# Antibody Fv mutations against a RelE/StbE family toxin

The target was a bacterial type II toxin-antitoxin system mRNA interferase toxin of the RelE/StbE family.

Target sequence: MWQVLFTEKSEQEIKSSIKKGDISEDDMRVISIWIKQVKKHGPESLGQNSNWNDHALDRQWSGHRASNYSFNGRIIYRVDGKKIIVKVVRITPDHDYS

Starting Fv, numbered sequentially along each chain: VH: EVQLQQSGAELVRPGALVKLSCKASGFTDTRFYIHWVKQRPEQGLEWIGRIYLGNGDTIYDPKFQGKASITADTSSNTAYLQLSSLTSEDTAVYYCARFWSYTIDDLEDYWGQGTSVTVSS VL: DIQMTQSPASLSVSVGETVTITCRASENVGFFFAWYQQKQGKSPQLLVYAANMLADGVPSRFSGSGSGTQYSLKINSLQSEDFGNYYCQHDTERRPSTFGGGTKLEIK

Computed backbone of the complex, before any changes:
């Protein structure tokens, strides 16, 4: 059974982004779909739907992956055994994930 | 026990008005959309419109503007579909539904059992 | 409004066969695409959401695929309980929801 864990920082980002209007209700639907998909089928299943644009990251994010929840919105995570640890959930249109 | 419960069948005359109800029960969070869907005998599904139970905001398919009026009573978590100036084209089963795309913990759909409306002279 | 063009309108097939139903959206619908099954006299039931996610309790012989404007529902090794009507759907927060015209799946 896969677990999805959010860091304190990523939880704060979601709350802040909802309050600012940077995460819409449709965006939350997509994030919810992502969570259910990886819990049920694991993170490798994200490659079965090209809408995720799931890919490995490099440089300071080496060992992490990103999925799209919107045109500019990203979920950045890493896999540790059967745990998926979500580090970032925010709009990053310039591909700067710091 | 989570369900959408619809009102009973209606037999009405042309030109009359009918108001159908859809009660949401067993939901822990009722901040979602109730959708109304029409299905004529032996035909497909037609989306009529929706209402947000939280604030009463509605959107309609343009084909149903002036025909349908969707309202809600937030104190009883009940949505209503009012159909006016009924004709034989309004003879159909009317469903209420909550679609799968709702919240982080509840991606299930829920459909009422349908309400049959028969418009007969 | 987004138009959903579903094909074929009907299929006559035998138990054990594999079928594919297709749906084309007039615009990119992304994740906001679903498939429903409706048996005669019953309410529709969700089969697939988000293009490829099986709803709870749906047998693994069902699968959804597609992205953008092109989507498919595949049913492997048809069972007798699979006969009925199938509808594709688009639904988002800000636009009218739309259903495809439906596919009637009949026993041959």

All structures and effects on binding were computed, not measured, and reflect a prediction model's assessment of the interface.

## 1. VH T103R/VL D91G

The first candidate, VH T103R/VL D91G, ranked lower than the starting template. VL Asp91, in CDR-L3, had held target Arg29 through a salt bridge and a backbone hydrogen bond, and glycine kept neither. VH Thr103 had grazed target Ser32, while its replacement found no stable partner. Releasing Arg29 was the likelier cost, although the mutations were not separated.

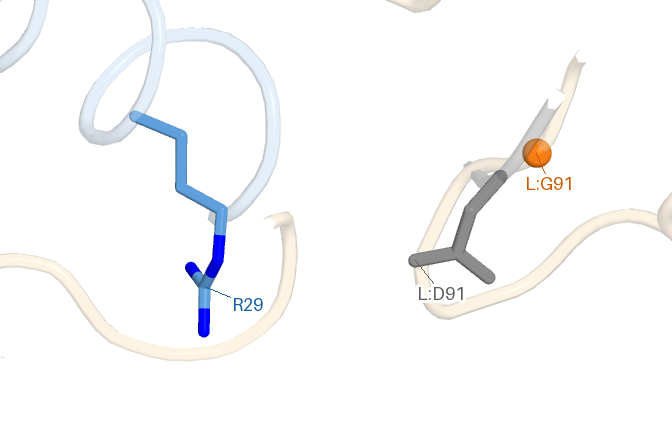
VL D91G beside target Arg29, with the old side chain in gray, the new in orange and target residues in blue. In every panel, a dashed line is a polar contact in that particular model; a bond that most other predictions lack is treated as absent in the text.

## 2. VH Y33L/VL F32K/VL A50L

Together, VH Y33L/VL F32K/VL A50L were predicted to be severely damaging. In the template, VL Phe32 lay against target Asp26, Arg29 and Val30, VL Ala50 against target Ile33, and VH Tyr33 at the edge of target Glu25. The candidate could not be placed reliably, so lost aromatic packing and crowding near Ile33 were only possible explanations.

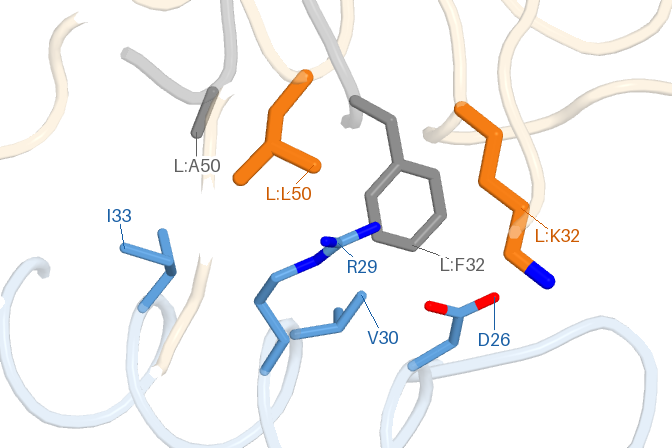
VL F32K/A50L with target Asp26, Arg29, Val30 and Ile33.

## 3. VL E93Y

VL E93Y was predicted to be advantageous and became the template. The CDR-L3 glutamate had placed its negative charge close to target Glu25 and Asp26. Tyrosine preserved the backbone hydrogen bond to Asp26 and spread its ring across Glu25, Asp26 and Arg29. Relief of repulsion and broader packing probably both contributed.

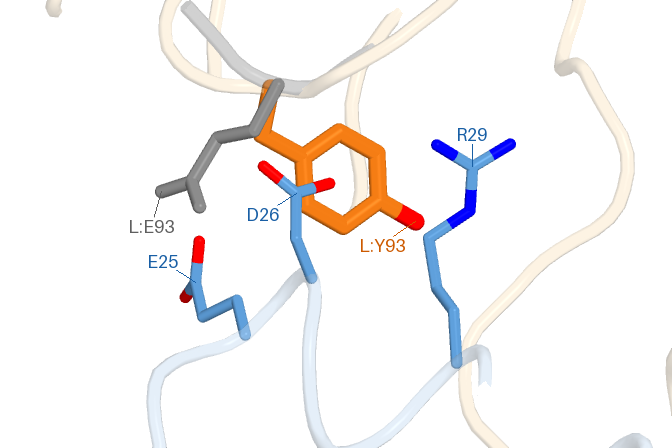
VL E93Y with target Glu25, Asp26 and Arg29.

## 4. VL A50D

The candidate carrying VL A50D ranked far lower than the template. This CDR-L2 alanine had rested on target Ile33 and formed a backbone hydrogen bond to target Asn49. With aspartate, no dependable binding geometry emerged. Like the leucine tried earlier, it was larger than alanine, and it may also have buried a charge against a hydrophobic surface.

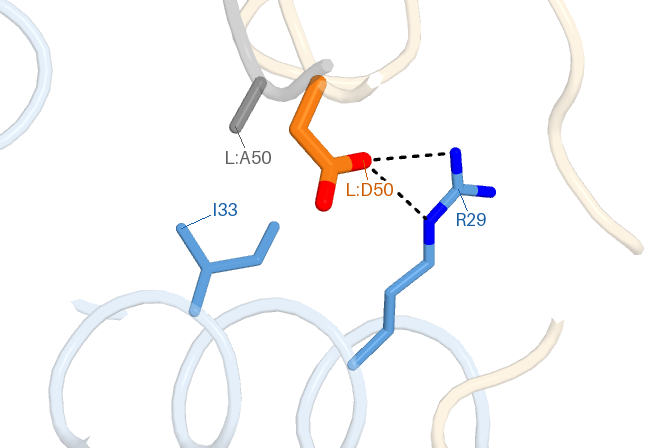
VL A50D near target Arg29 and Ile33.

## 5. VH Y33R/VH Y52K/VL T92S

The combination VH Y33R/VH Y52K/VL T92S ranked higher and was carried forward. In CDR-H1, VH Arg33 turned the tyrosine's hydrogen bond to target Glu25 into a salt bridge. In CDR-H2, VH Lys52 also paired with Glu25, where tyrosine had made no lasting contact. VL Ser92 only skimmed target Asp26 and Arg29, whereas threonine had pressed against Asp26. Charge complementarity was a plausible source of the gain, but no mutation could be credited alone.

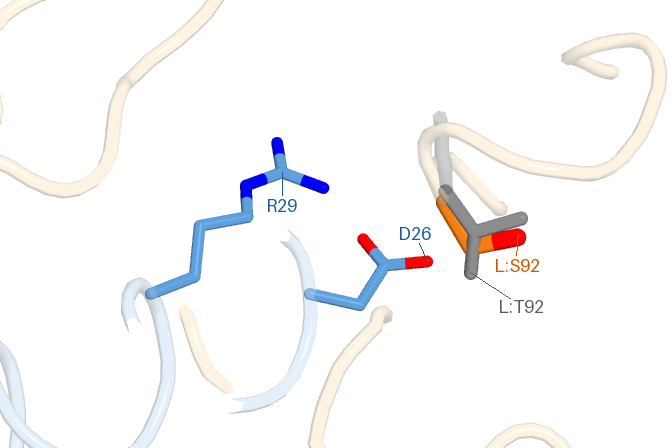
VL T92S beside target Asp26 and Arg29.

## 6. VL D91E

VL D91E was predicted to be tolerated, ranking about level with the template, which was retained. Glutamate kept the salt bridge to target Arg29 but lost the backbone hydrogen bond, while VL Gly66 gained one to target Asn51. The charge seemed to matter more than the exact side-chain length.

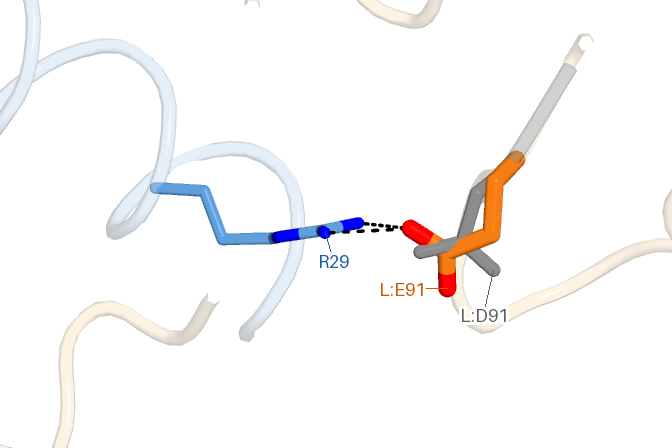
VL D91E with target Arg29.

## 7. VH I104P/VL V29I/VL Y93E

A lower rank followed VH I104P/VL V29I/VL Y93E. VL Glu93 hydrogen-bonded to the backbone of target Glu25, but brought negative charge back beside Glu25 and Asp26 and no longer covered Arg29. VH Pro104 touched target Ser32 and Ile35 instead of Ile35 and Lys36, and VL position 29 stayed outside the interface. VH Arg33 also came close to the like charge of Arg29. Given the third candidate, the returning glutamate probably bore part of the cost.

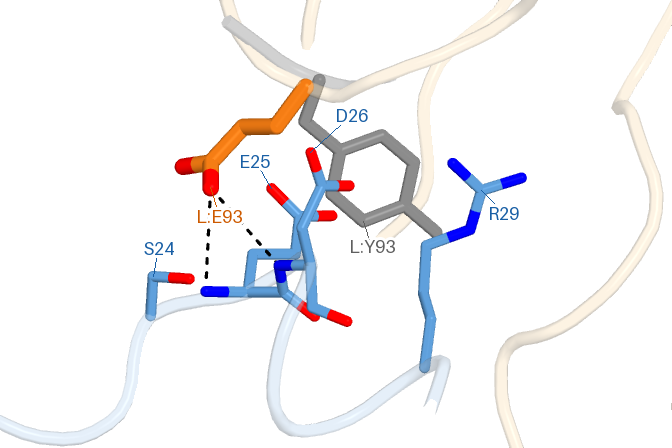
VL Y93E with target Ser24, Glu25, Asp26 and Arg29.

## 8. VH S101E/L107F

The CDR-H3 pair VH S101E/L107F was predicted to be advantageous, giving a new template. VH Leu107 had reached only target Lys36, whereas phenylalanine covered Ser32, Ile33 and Lys36 along the helix. VH Glu101 lost the serine's marginal contact with target Arg29. Nearby, VH Tyr102 exchanged a backbone hydrogen bond to Ser32 for a hydrogen bond to target Glu25, and VH Ile104 left target Ile35. The larger ring may have helped, though a loop rearrangement could also have contributed.

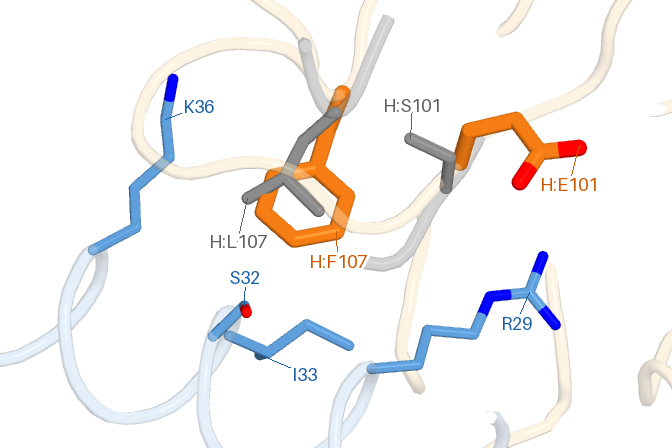
VH S101E/L107F with target Arg29, Ser32, Ile33 and Lys36.

## 9. VL G30K/D91N/Y93F

VL G30K/D91N/Y93F was predicted to be damaging, and the template stood. VL Phe93 reproduced the tyrosine's contacts, and VL Lys30 met target Asn51 more fully than glycine had. However, neutral VL Asn91 kept only the backbone hydrogen bond to target Arg29. Hydrogen bonds from VL Ala50 and Asn52 to target Asn49, and from VH Tyr102 to target Glu25, also disappeared. These polar losses apparently outweighed the added packing.

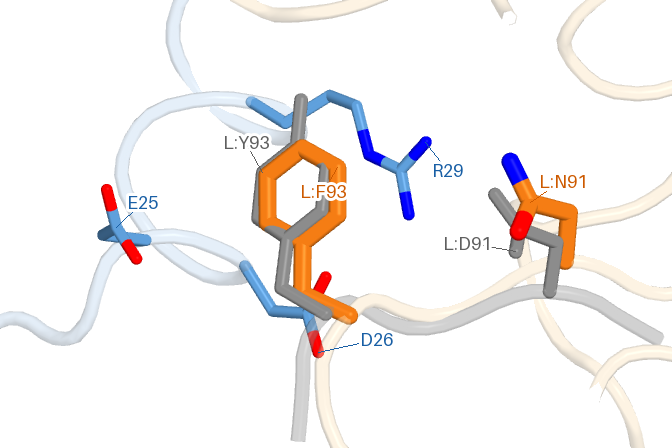
VL D91N/Y93F with target Glu25, Asp26 and Arg29.

## 10. VL S92M

On its own, VL S92M ranked lower. Methionine, like serine, made only glancing contact with target Asp26 and Arg29, so the effect appeared indirect. VH Arg33, Lys52 and Tyr102 all lost their polar interactions with target Glu25, and Arg33 approached Arg29. A new salt bridge from VL Arg94 to Glu25 did not seem to compensate.

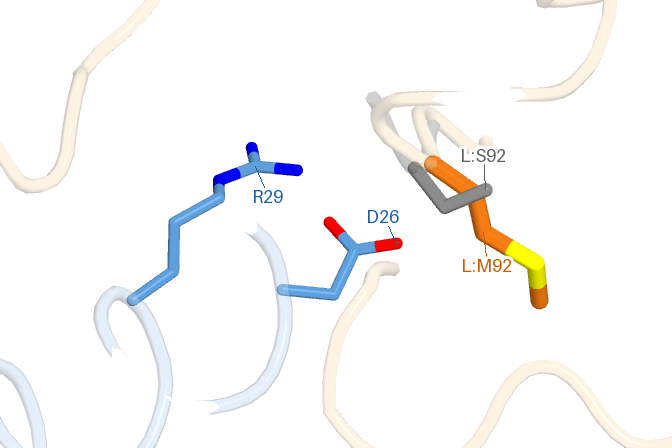
VL S92M near target Asp26 and Arg29.

## 11. VH Y102F/VL F32G/VL Y49D

The prediction for VH Y102F/VL F32G/VL Y49D was strongly damaging. Lacking a hydroxyl, VH Phe102 lost target Glu25 but stayed against Met28 and Arg29. VL Gly32 gave up the ring's contacts with target Asp26, Arg29 and Val30. In the framework, VL Asp49 traded packing on target Ile33 for a salt bridge to Arg29. VH Arg33 also released Glu25, and VH Trp100 lost its backbone hydrogen bond to Arg29. The new ion pair was probably a poor substitute for so much aromatic surface.

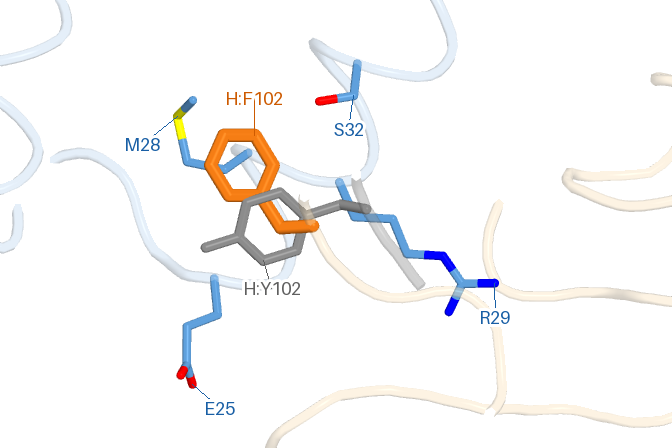
VH Y102F with target Glu25, Met28, Arg29 and Ser32.

## 12. VL Y93S

With VL Y93S, the candidate ranked lower than the template. Serine kept the backbone hydrogen bond to target Asp26 and added another hydrogen bond to it, but its packing shrank to Glu25. VH Tyr102 also lost its hydrogen bond to Glu25. Since serine was uncharged too, the tyrosine's advantage seemed to involve its ring as well as its neutrality.

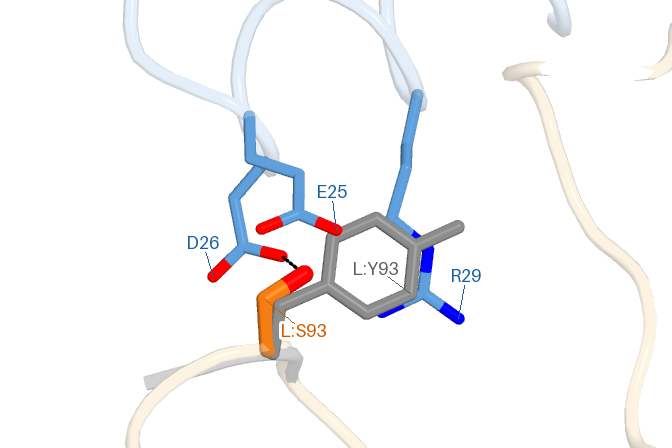
VL Y93S with target Glu25, Asp26 and Arg29.

## 13. VH R33Y

The reversion VH R33Y was predicted to be tolerated, with essentially no change in rank, and the template kept its arginine. Tyrosine replaced the salt bridge to target Glu25 with a hydrogen bond and packing, while VH Tyr102 lost its own hydrogen bond there. Arginine was thus dispensable in this background, suggesting that the fifth candidate owed more to its other mutations.

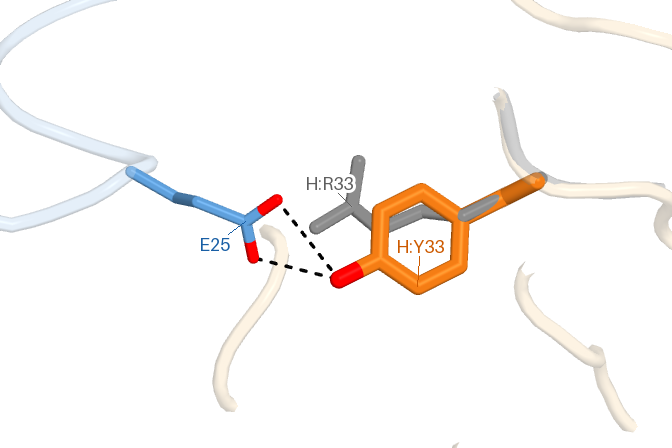
VH R33Y beside target Glu25.

## 14. VL F31M/D91M

VL F31M/D91M ranked lower and was not adopted. In CDR-L1, VL Met31 retained the phenylalanine's contacts with target Val30, Asn51 and Trp52 and added Asn49. VL Met91 lay against target Arg29 and kept the backbone hydrogen bond, but could not form a salt bridge. The missing charge fitted earlier results, although losing the aromatic ring may also have mattered.

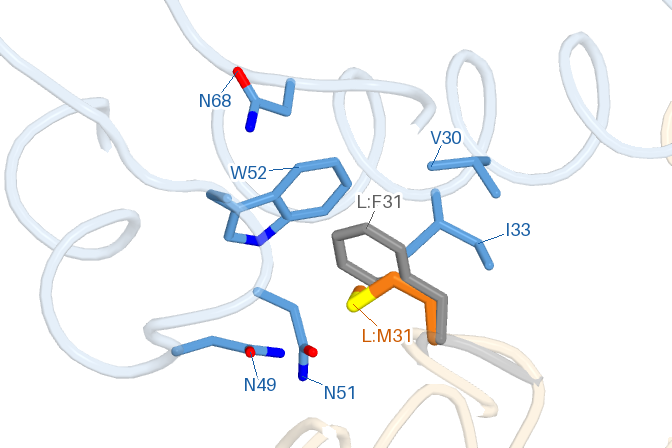
VL F31M with target Val30, Ile33, Asn49, Asn51, Trp52 and Asn68.

## 15. VH F107L/VL D91P

VH F107L/VL D91P fell far lower in rank than the template. VH Leu107 again touched only target Lys36, leaving Ser32 and Ile33. VL Pro91 lost hold of target Arg29, and VL Tyr93 lost its packing and backbone hydrogen bond with target Asp26. Proline may have distorted CDR-L3, compounding the reduced VH contact.

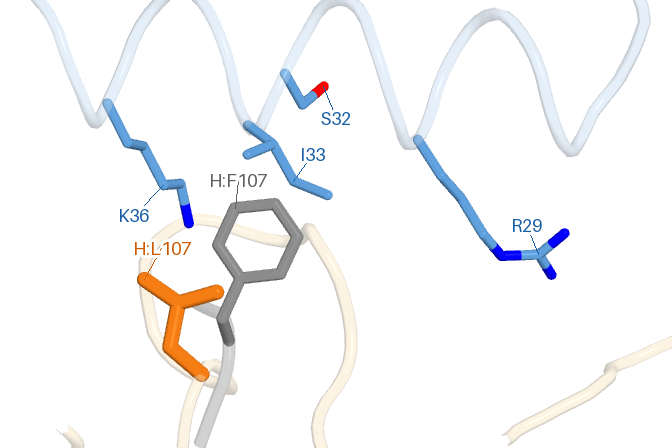
VH F107L with target Arg29, Ser32, Ile33 and Lys36.

## The final design and what the target favors

The eighth candidate was the best overall, ranking far higher than the start with a confidently predicted interface. It carried VH Y33R/Y52K/S101E/L107F and VL T92S/E93Y.

Final sequence: VH: EVQLQQSGAELVRPGALVKLSCKASGFTDTRFRIHWVKQRPEQGLEWIGRIKLGNGDTIYDPKFQGKASITADTSSNTAYLQLSSLTSEDTAVYYCARFWEYTIDDFEDYWGQGTSVTVSS VL: DIQMTQSPASLSVSVGETVTITCRASENVGFFFAWYQQKQGKSPQLLVYAANMLADGVPSRFSGSGSGTQYSLKINSLQSEDFGNYYCQHDSYRRPSTFGGGTKLEIK

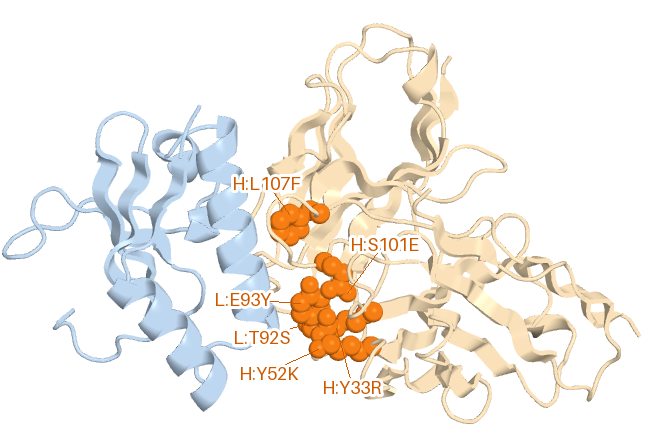
The final complex, with the target in pale blue, the binder in pale orange and side chains that differ from the start as orange spheres.

The predictions favored a binder that matched the charges of the target helix running through Glu25 to Lys40 and covered its exposed face with aromatic rings. Target Arg29 was best served by aspartate or glutamate at VL position 91; every candidate lacking that charge ranked lower, though each carried other mutations. Target Glu25 suited cationic or hydrogen-bonding partners: VH Lys52, VH Tyr102 and either arginine or tyrosine at VH position 33. Beside Glu25 and Asp26, VL position 93 favored a neutral ring.

The highest-ranked interface also placed VL Phe31 and Phe32 around target Val30, and VH Trp100, VH Phe107, VL Tyr49 and the small VL Ala50 around target Ile33. The predictions argued against acidic residues at VL positions 50 and 93, a long side chain at VL position 92 and, less directly, proline at VL position 91 or the removal of central aromatic rings.